One Face, Three Demands: Designing a Minibinder for TusB

The target is TusB, a subunit of the sulfurtransferase complex from a Pseudomonadales bacterium. In bacteria, TusB belongs to a sulfur relay that helps modify transfer RNA. The site poses a mixed chemical problem. Phe82, Val83, Val86 and Cys87 offer a greasy patch, Tyr79 and Thr80 sit beside it with some polar character, and charges lie around it: acidic Glu33 and Asp59, basic Arg91. A binder has to satisfy all three kinds of surface at once.

The binder is an 88-residue minibinder that meets this site with its helices 2 and 3. Every structure and every binding outcome described here is a computer prediction, not a laboratory measurement.

Target sequence: MSTLHIINKQLPAQGLSACLRVMRPGDAILLIEDGVYLCATEPIAALPDTVHCHVLQEDLQARGLALPVAADNCQMVNYTGFVTLVCSHSRSLGWC
Starting binder sequence: MSREELIREIRRLAKEFLEAAKEEASKSKDSTDYEEAEKRIEIFEKFIDEFEKAAKQGASEEKLENIAEGLQILFRRFFKNNYLKLLQ

The predicted pose of the binder on its target:
Amino acid sequence: MSTLHIINKQLPAQGLSACLRVMRPGDAILLIEDGVYLCATEPIAALPDTVHCHVLQEDLQARGLALPVAADNCQMVNYTGFVTLVCSHSRSLGWC
Amino acid sequence: MSREELIREIRRLAKEFLEAAKEEASKSKDSTDYEEAEKRIEIFEKFIDEFEKAAKQGASEEKLENIAEGLQILFRRFFKNNYLKLLQ
């Protein structure tokens, strides 16, 4: 069983820490909508190297953002990748 | 909603969205809207393919509910002013 943690709002630092505490092996983070600010304007490098993060490219582009070089454990996905993530995990959790 | 009902609803809505995207592409072939409509066709074709694989592999009701939530996200993005009752 695996969980896709979908973050669609900009969280305070304590909110991201809460998400990291409940993650299990095989879980992933997907940043969409305003959640993309977590990887573009905050230090995404605060994530452990073992955490794999995905960010929707379309939402970065809509906000004029780019993925920083230091975010090497975070990957851009397009809508096709979004579909794959949603369909390959047993459930998703929304964080707000 | 039972597993079989949920599968039927996801399939129905995904096919409706695919047909809507095909209609937009057909109407828009000489405009900038055509490229966007073609992208939506590809996205919904991928969605249907992945969904049918998951259902055939015995996806749990929880996984199917997750897939339905993903479909709702796509719908909200592509059809901003439309409303669907996928989550009740």

Problem: Statement: N66G would impair recognition of the target. True?

Solution: Not true; recognition is predicted to improve. Binder Asn66, on helix 3, hydrogen-bonds to Ser92 and to the backbone of Val86 and Ser92, and also lies against Arg91. Gly66 has no side chain to do any of this and only grazes Val86 and Ser92. Phe47 picks up Val86 and Cys87, but Arg77 loses its salt bridge with Glu33. These contacts don't clearly explain the gain. N66G joins the working design.

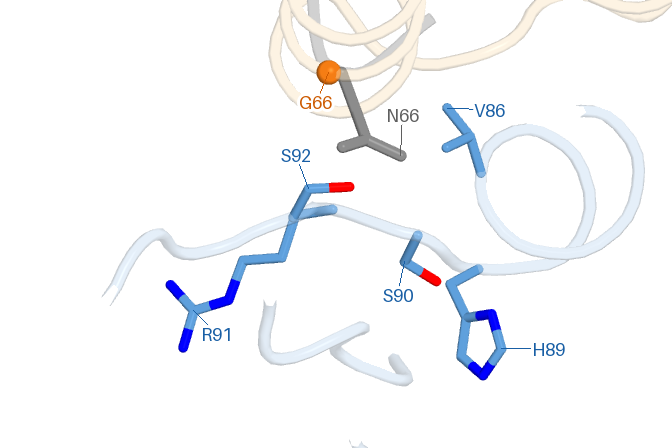
N66G near target residues Val86, His89, Ser90, Arg91 and Ser92, with the old side chain in gray, the new one in orange and the target in blue. In every panel, a dashed line is a polar contact in that particular model; only those that persist from model to model count as bonds in the text.

Problem: Does I43T impair binding of this binder to the target?

Solution: No, it is predicted to improve binding. Residue 43 is on helix 2, where Ile43 rests on target Tyr79. The smaller, more polar Thr43 still does. Around it, Lys39 now reaches Tyr79, and Glu50 touches Val83 and hydrogen-bonds to Thr84, while Phe47 gives up Val86 and Cys87. Perhaps a partly polar side chain is simply a comfortable neighbor for Tyr79's ring and hydroxyl. I43T is carried forward.

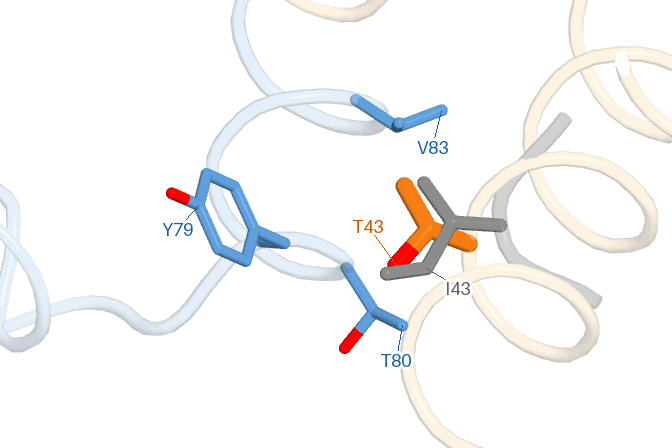
I43T beside target residues Tyr79, Thr80 and Val83.

Problem: Quick sanity check on K63F: gain, loss, or wash?

Solution: Loss, and a large one by prediction. Lys63, on helix 3, uses its side chain to hydrogen-bond to the backbone of Cys87, while its own backbone bonds with that of Ser90. Phe63 leans on Cys87, His89 and Ser90, but both hydrogen bonds are gone. The likely reason is polarity: a Phe side chain cannot hydrogen-bond to exposed backbone. The working design keeps Lys63.

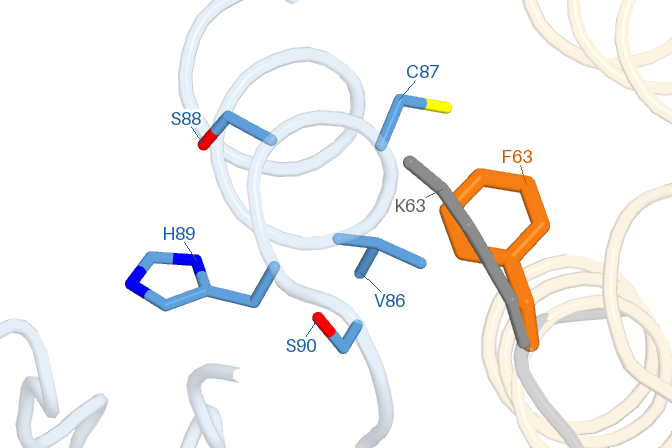
K63F at target residues Val86, Cys87, Ser88, His89 and Ser90.

Problem: Would the binder bind better or worse after E50Q/G70A?

Solution: Worse, according to the prediction. Glu50 on helix 2 touches Val83 and Cys87 and hydrogen-bonds to Thr84; Gln50 keeps the two contacts but not the bond. On helix 3, Gly70 scarcely meets Phe82 and Val86, whereas Ala70 presses on both. Lys63 also loses its backbone pairing with Ser90. The two swaps came together, so neither can be blamed alone. The working design stays as it was.

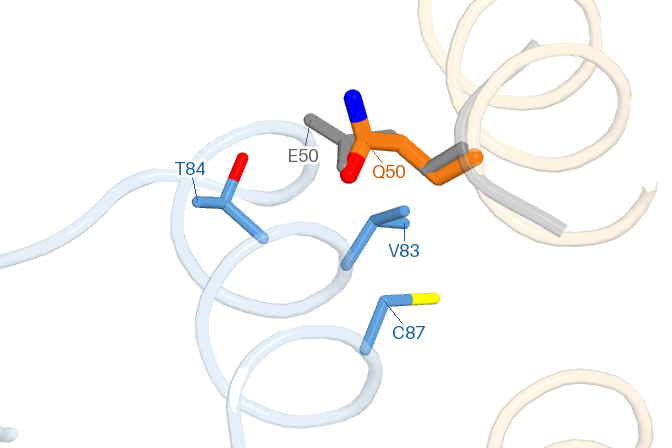
E50Q, from the E50Q/G70A variant, near target residues Val83, Thr84 and Cys87.

Problem: Answer with up, down, or flat: how does the K63H variant affect binding?

Solution: Flat, as far as the model can tell. His63 still hydrogen-bonds to the backbone of Cys87, adds a similar bond to His89, and keeps both its backbone pairing with Ser90 and its contact with His89 and Ser90. Glu50 loses its bond to Thr84. His is polar like Lys, which probably explains why it can stand in here. With no predicted gain, Lys63 stays.

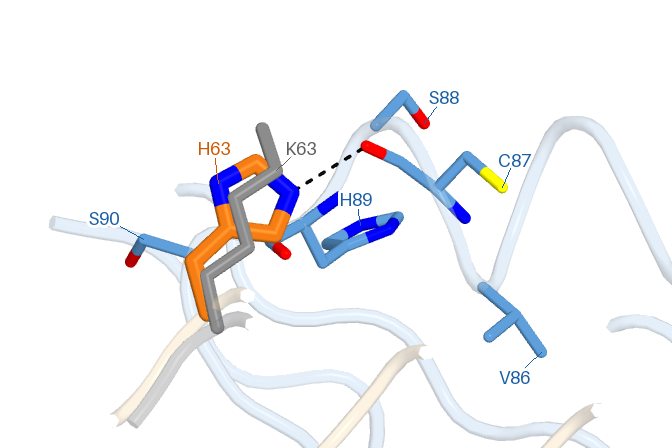
K63H at target residues Val86, Cys87, Ser88, His89 and Ser90.

Problem: How would you describe the impact of E50N/A54G on binding?

Solution: Strongly negative, most likely. Both positions are on helix 2. Glu50 contacts Val83 and Cys87 and bonds to Thr84, and Ala54 comes only marginally close to Cys87. For the variant, the model finds no placement it trusts, so the new contacts can't be read. Asn is shorter than Glu and uncharged, and Gly tends to loosen a helix; either could matter, and the pair can't be separated. Neither swap is kept.

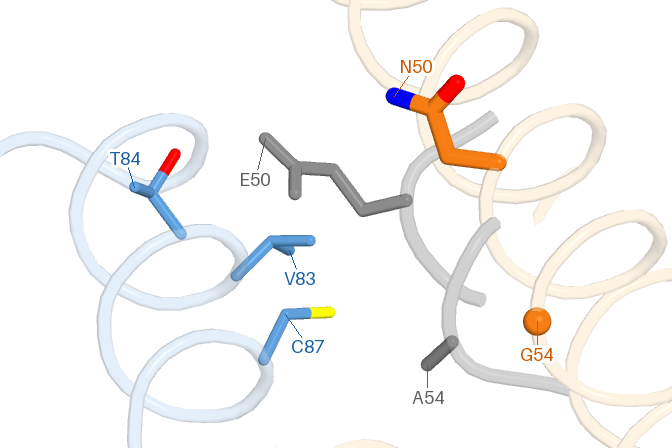
E50N/A54G near target residues Val83, Thr84 and Cys87.

Problem: Statement: I10V/L64F would impair recognition of the target. True?

Solution: True, recognition is predicted to be impaired. Ile10 on helix 1 and Leu64 on helix 3 have no steady contact with the target, and neither do their replacements. The one recorded change is the loss of Glu50's bond to Thr84, which K63H also loses without a predicted penalty. The contacts therefore don't explain this result. Both swaps are dropped.

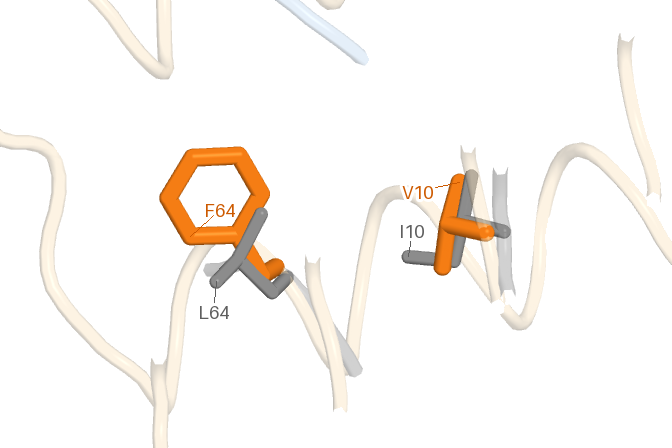
I10V/L64F, with no target residue close enough to be drawn.

Problem: Does I48K/E69L impair binding of this binder to the target?

Solution: No, the prediction is that it improves binding. Neither Ile48 on helix 2 nor Glu69 on helix 3 has a steady target contact. Lys48 still has none, while Leu69 comes lightly against Ile6, Ser92 and Gly94. Trading a charge for a greasy side chain near Ile6 may help, but the swaps were made together and the credit can't be assigned. Both enter the working design.

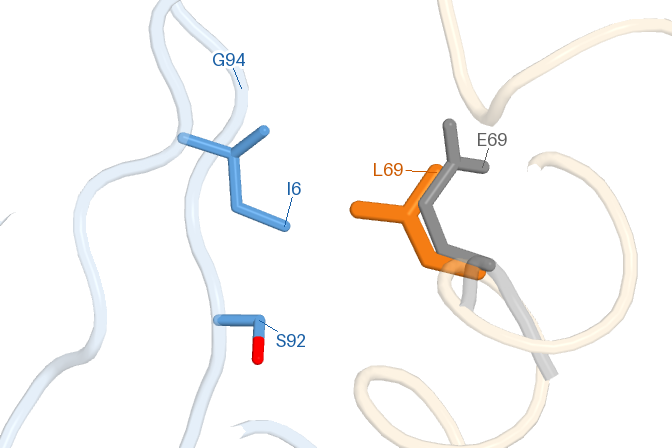
E69L, from the I48K/E69L variant, near target residues Ile6, Ser92 and Gly94.

Problem: Quick sanity check on K85F: gain, loss, or wash?

Solution: Wash, by prediction. Residue 85 is in the loop near the binder's end, and neither Lys85 nor Phe85 steadily touches the target. Arg77 loses its salt bridge with Glu33, though its partner Asp59 is still in reach. Distance from the target probably explains the small effect. Lys85 stays.

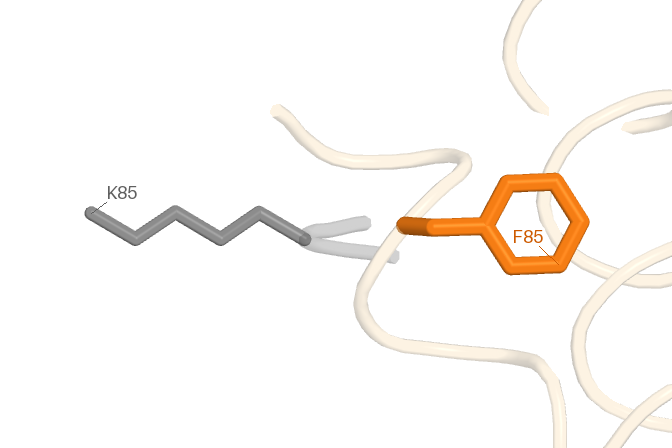
K85F, with the old binder laid onto the new pose and no target residue close enough to be drawn.

Problem: Would the binder bind better or worse after F47Y/E50Q?

Solution: Much worse, the model suggests. On helix 2, Tyr47 still rests on Val83 as Phe47 does, but Gln50 keeps only Cys87 and lets go of Val83. Elsewhere, Glu42 loses Thr80 and Ile67 loses Val86. Tyr's added hydroxyl may be unwelcome against a greasy patch, though Gln50 could equally be at fault. The working design is unchanged.

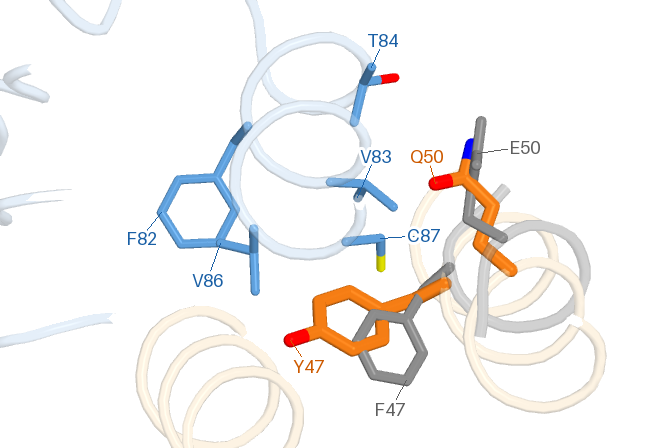
F47Y/E50Q near target residues Phe82, Val83, Thr84, Val86 and Cys87.

Problem: Answer with up, down, or flat: how does the K63F variant affect binding, now that the working design carries Lys48 and Leu69?

Solution: Down, by prediction. This time Phe63 keeps the backbone pairing with Ser90 and touches Cys87 and Ser90, but the side-chain bond to the backbone of Cys87 is again missing. Phe47 gains Phe82, Val86 and Cys87, while Glu62 loses Arg91 altogether, salt bridge included. Greasy contact again seems a poor trade for polar ones. Lys63 remains.

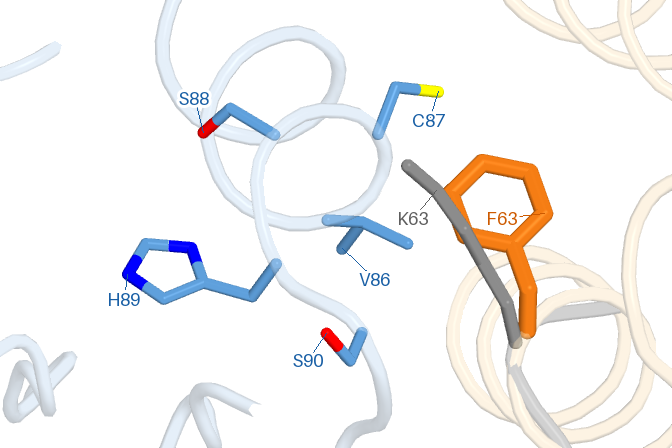
K63F in the updated working design, at target residues Val86, Cys87, Ser88, His89 and Ser90.

Problem: How would you describe the impact of Y34K on binding?

Solution: Negligible, most likely. Tyr34 sits on helix 2 without a steady target contact, and Lys34 is no different. Even a change from aromatic to charged seems to matter little where the target is out of reach. Tyr34 stays.

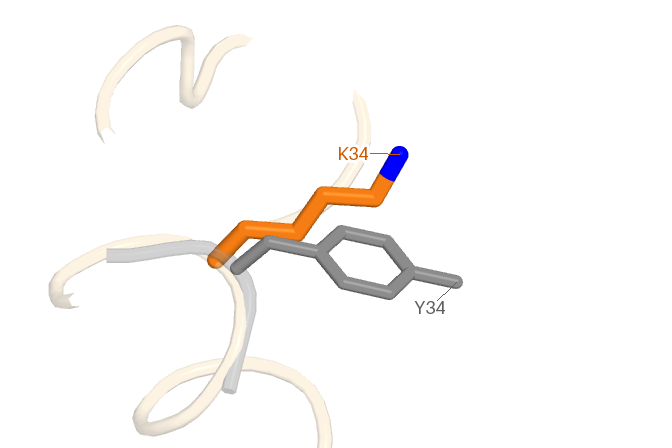
Y34K, with no target residue close enough to be drawn.

Problem: Statement: K46E would impair recognition of the target. True?

Solution: True, and the predicted damage is large. Lys46 on helix 2 lies along Thr80 and Val83. Glu46 hydrogen-bonds to Thr80 but abandons Val83. Nearby, Lys39 loses Tyr79, Glu42 loses Thr80 and Glu50 loses Val83, while Phe47 gains Val86 and Cys87. The shorter side chain with its reversed charge is the probable cause. Lys46 is retained.

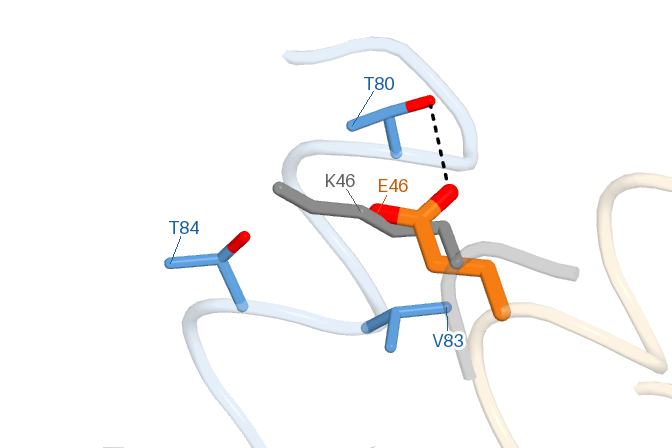
K46E near target residues Thr80, Val83 and Thr84.

Problem: Does F47K/F78L impair binding of this binder to the target?

Solution: Yes, binding is predicted to be badly impaired. Phe47 on helix 2 covers Val83, and Phe78 on helix 3 covers Tyr79. The model can't place the variant reliably, so its contacts are unknown. A charged Lys is a likely misfit on a greasy patch, but the loss of Phe78's ring may contribute too. Both Phe residues stay.

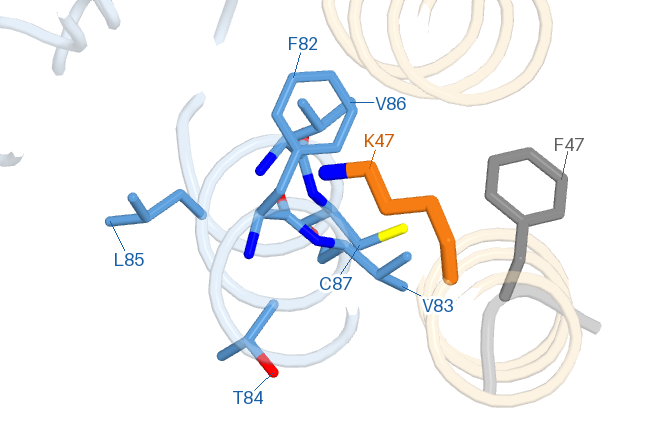
F47K, from the F47K/F78L variant, laid onto the earlier design's pose near target residues Phe82, Val83, Thr84, Leu85, Val86 and Cys87.

Problem: Quick sanity check on N81L: gain, loss, or wash?

Solution: Wash, in the model's view. Residue 81 is in the loop after helix 3, and neither Asn81 nor Leu81 has a steady target contact. A greasier side chain has nothing on the target to cover here. Asn81 stays.

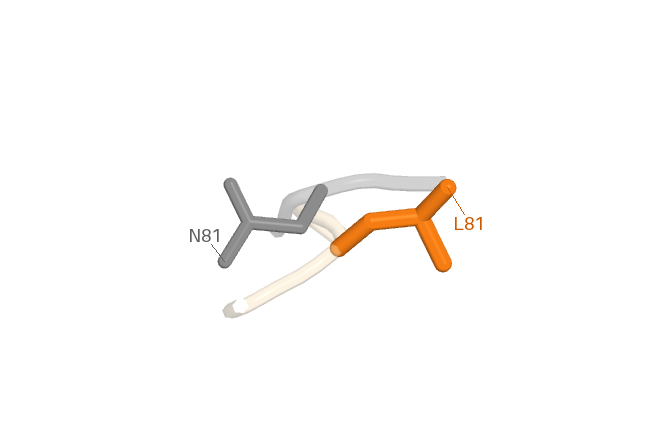
N81L, with no target residue close enough to be drawn.

Problem: Would the binder bind better or worse after G70A, this time on its own?

Solution: Much worse, if the prediction holds. Ala70 presses on Phe82 and Val86, which Gly70 only skims, and Lys63 gains Cys87. In exchange, Ile67 loses Val86 and Ile73 loses Ile6. Even one added methyl group probably takes up room that the neighboring side chains need. Gly70 stays.

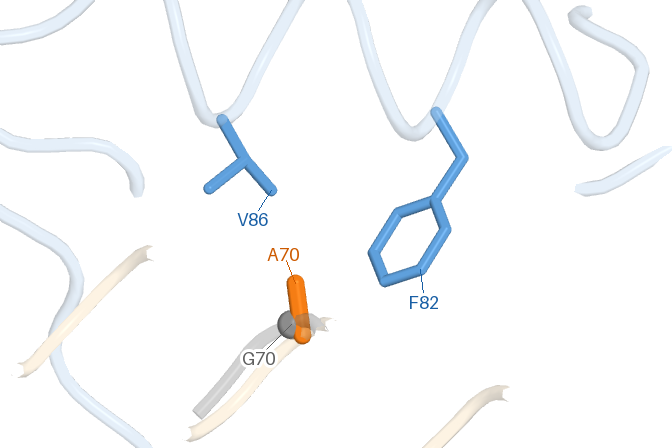
G70A against target residues Phe82 and Val86.

Problem: Answer with up, down, or flat: how does the E62A/K63F variant affect binding?

Solution: Down, the model predicts. On helix 3, Glu62 forms a salt bridge with Arg91, while Ala62 only skims Ser90 and Arg91. Phe63 keeps its backbone pairing with Ser90 but once more lacks the side-chain bond to Cys87's backbone. Lost charge pairing and lost polarity both fit the result, and the pair can't be untangled. Neither swap is adopted.

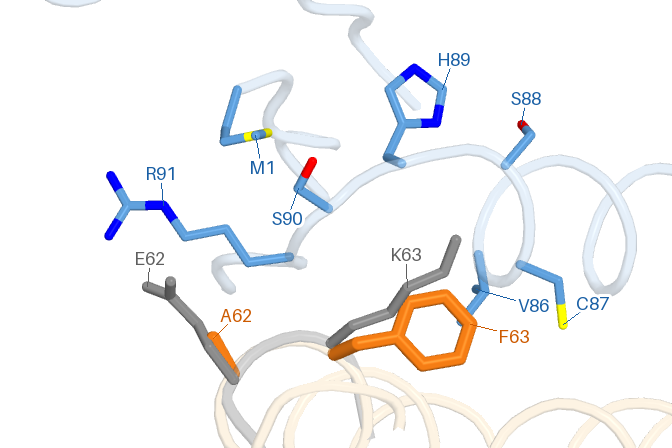
E62A/K63F near target residues Met1, Val86, Cys87, Ser88, His89, Ser90 and Arg91.

The best design overall is therefore the one carrying N66G, I43T, I48K and E69L, and it is predicted to bind far better than the starting design.

Final binder sequence: MSREELIREIRRLAKEFLEAAKEEASKSKDSTDYEEAEKRIETFEKFKDEFEKAAKQGASEEKLEGIALGLQILFRRFFKNNYLKLLQ

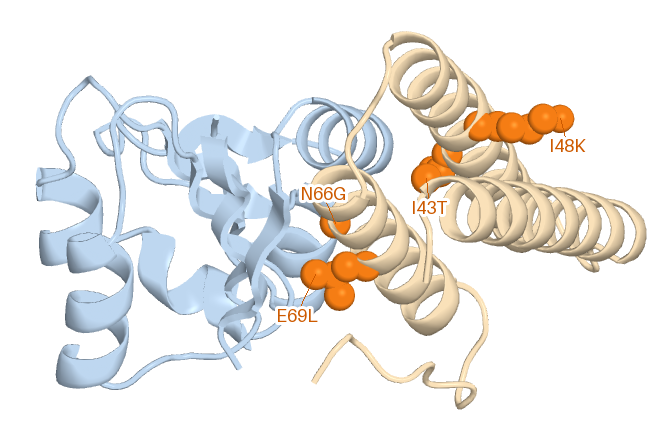
The whole final complex, with the target in pale blue, the binder in pale orange, and the side chains that differ from the start as orange spheres.

What does this target want from a binder? On helix 2, the predictions favor Thr43 beside Tyr79, a long, positive Lys46 along Thr80 and Val83, and Phe47 on Val83. Glu50 looks worth keeping, but it was only ever changed alongside other residues, as was Phe47.

On helix 3, position 63 needs a polar side chain that can reach the backbone of Cys87: Lys and His both serve, while Phe fails each time. Positions 66 and 70 favor Gly, although the contacts don't explain the benefit at 66. Glu62 suits Arg91, and Arg76 and Arg77 suit acidic Glu33 and Asp59. Ile67, Ile73, Leu74 and Phe78 supply greasy cover. Of these, only Glu62 and Phe78 were varied, and never alone.

What should be avoided is a negative charge at 46, extra bulk at 70 and a purely greasy side chain at 63. Positions 34, 81 and 85 look free to vary, at least for the swaps tried. Lack of target contact is no guarantee of safety, though, as I10V/L64F shows.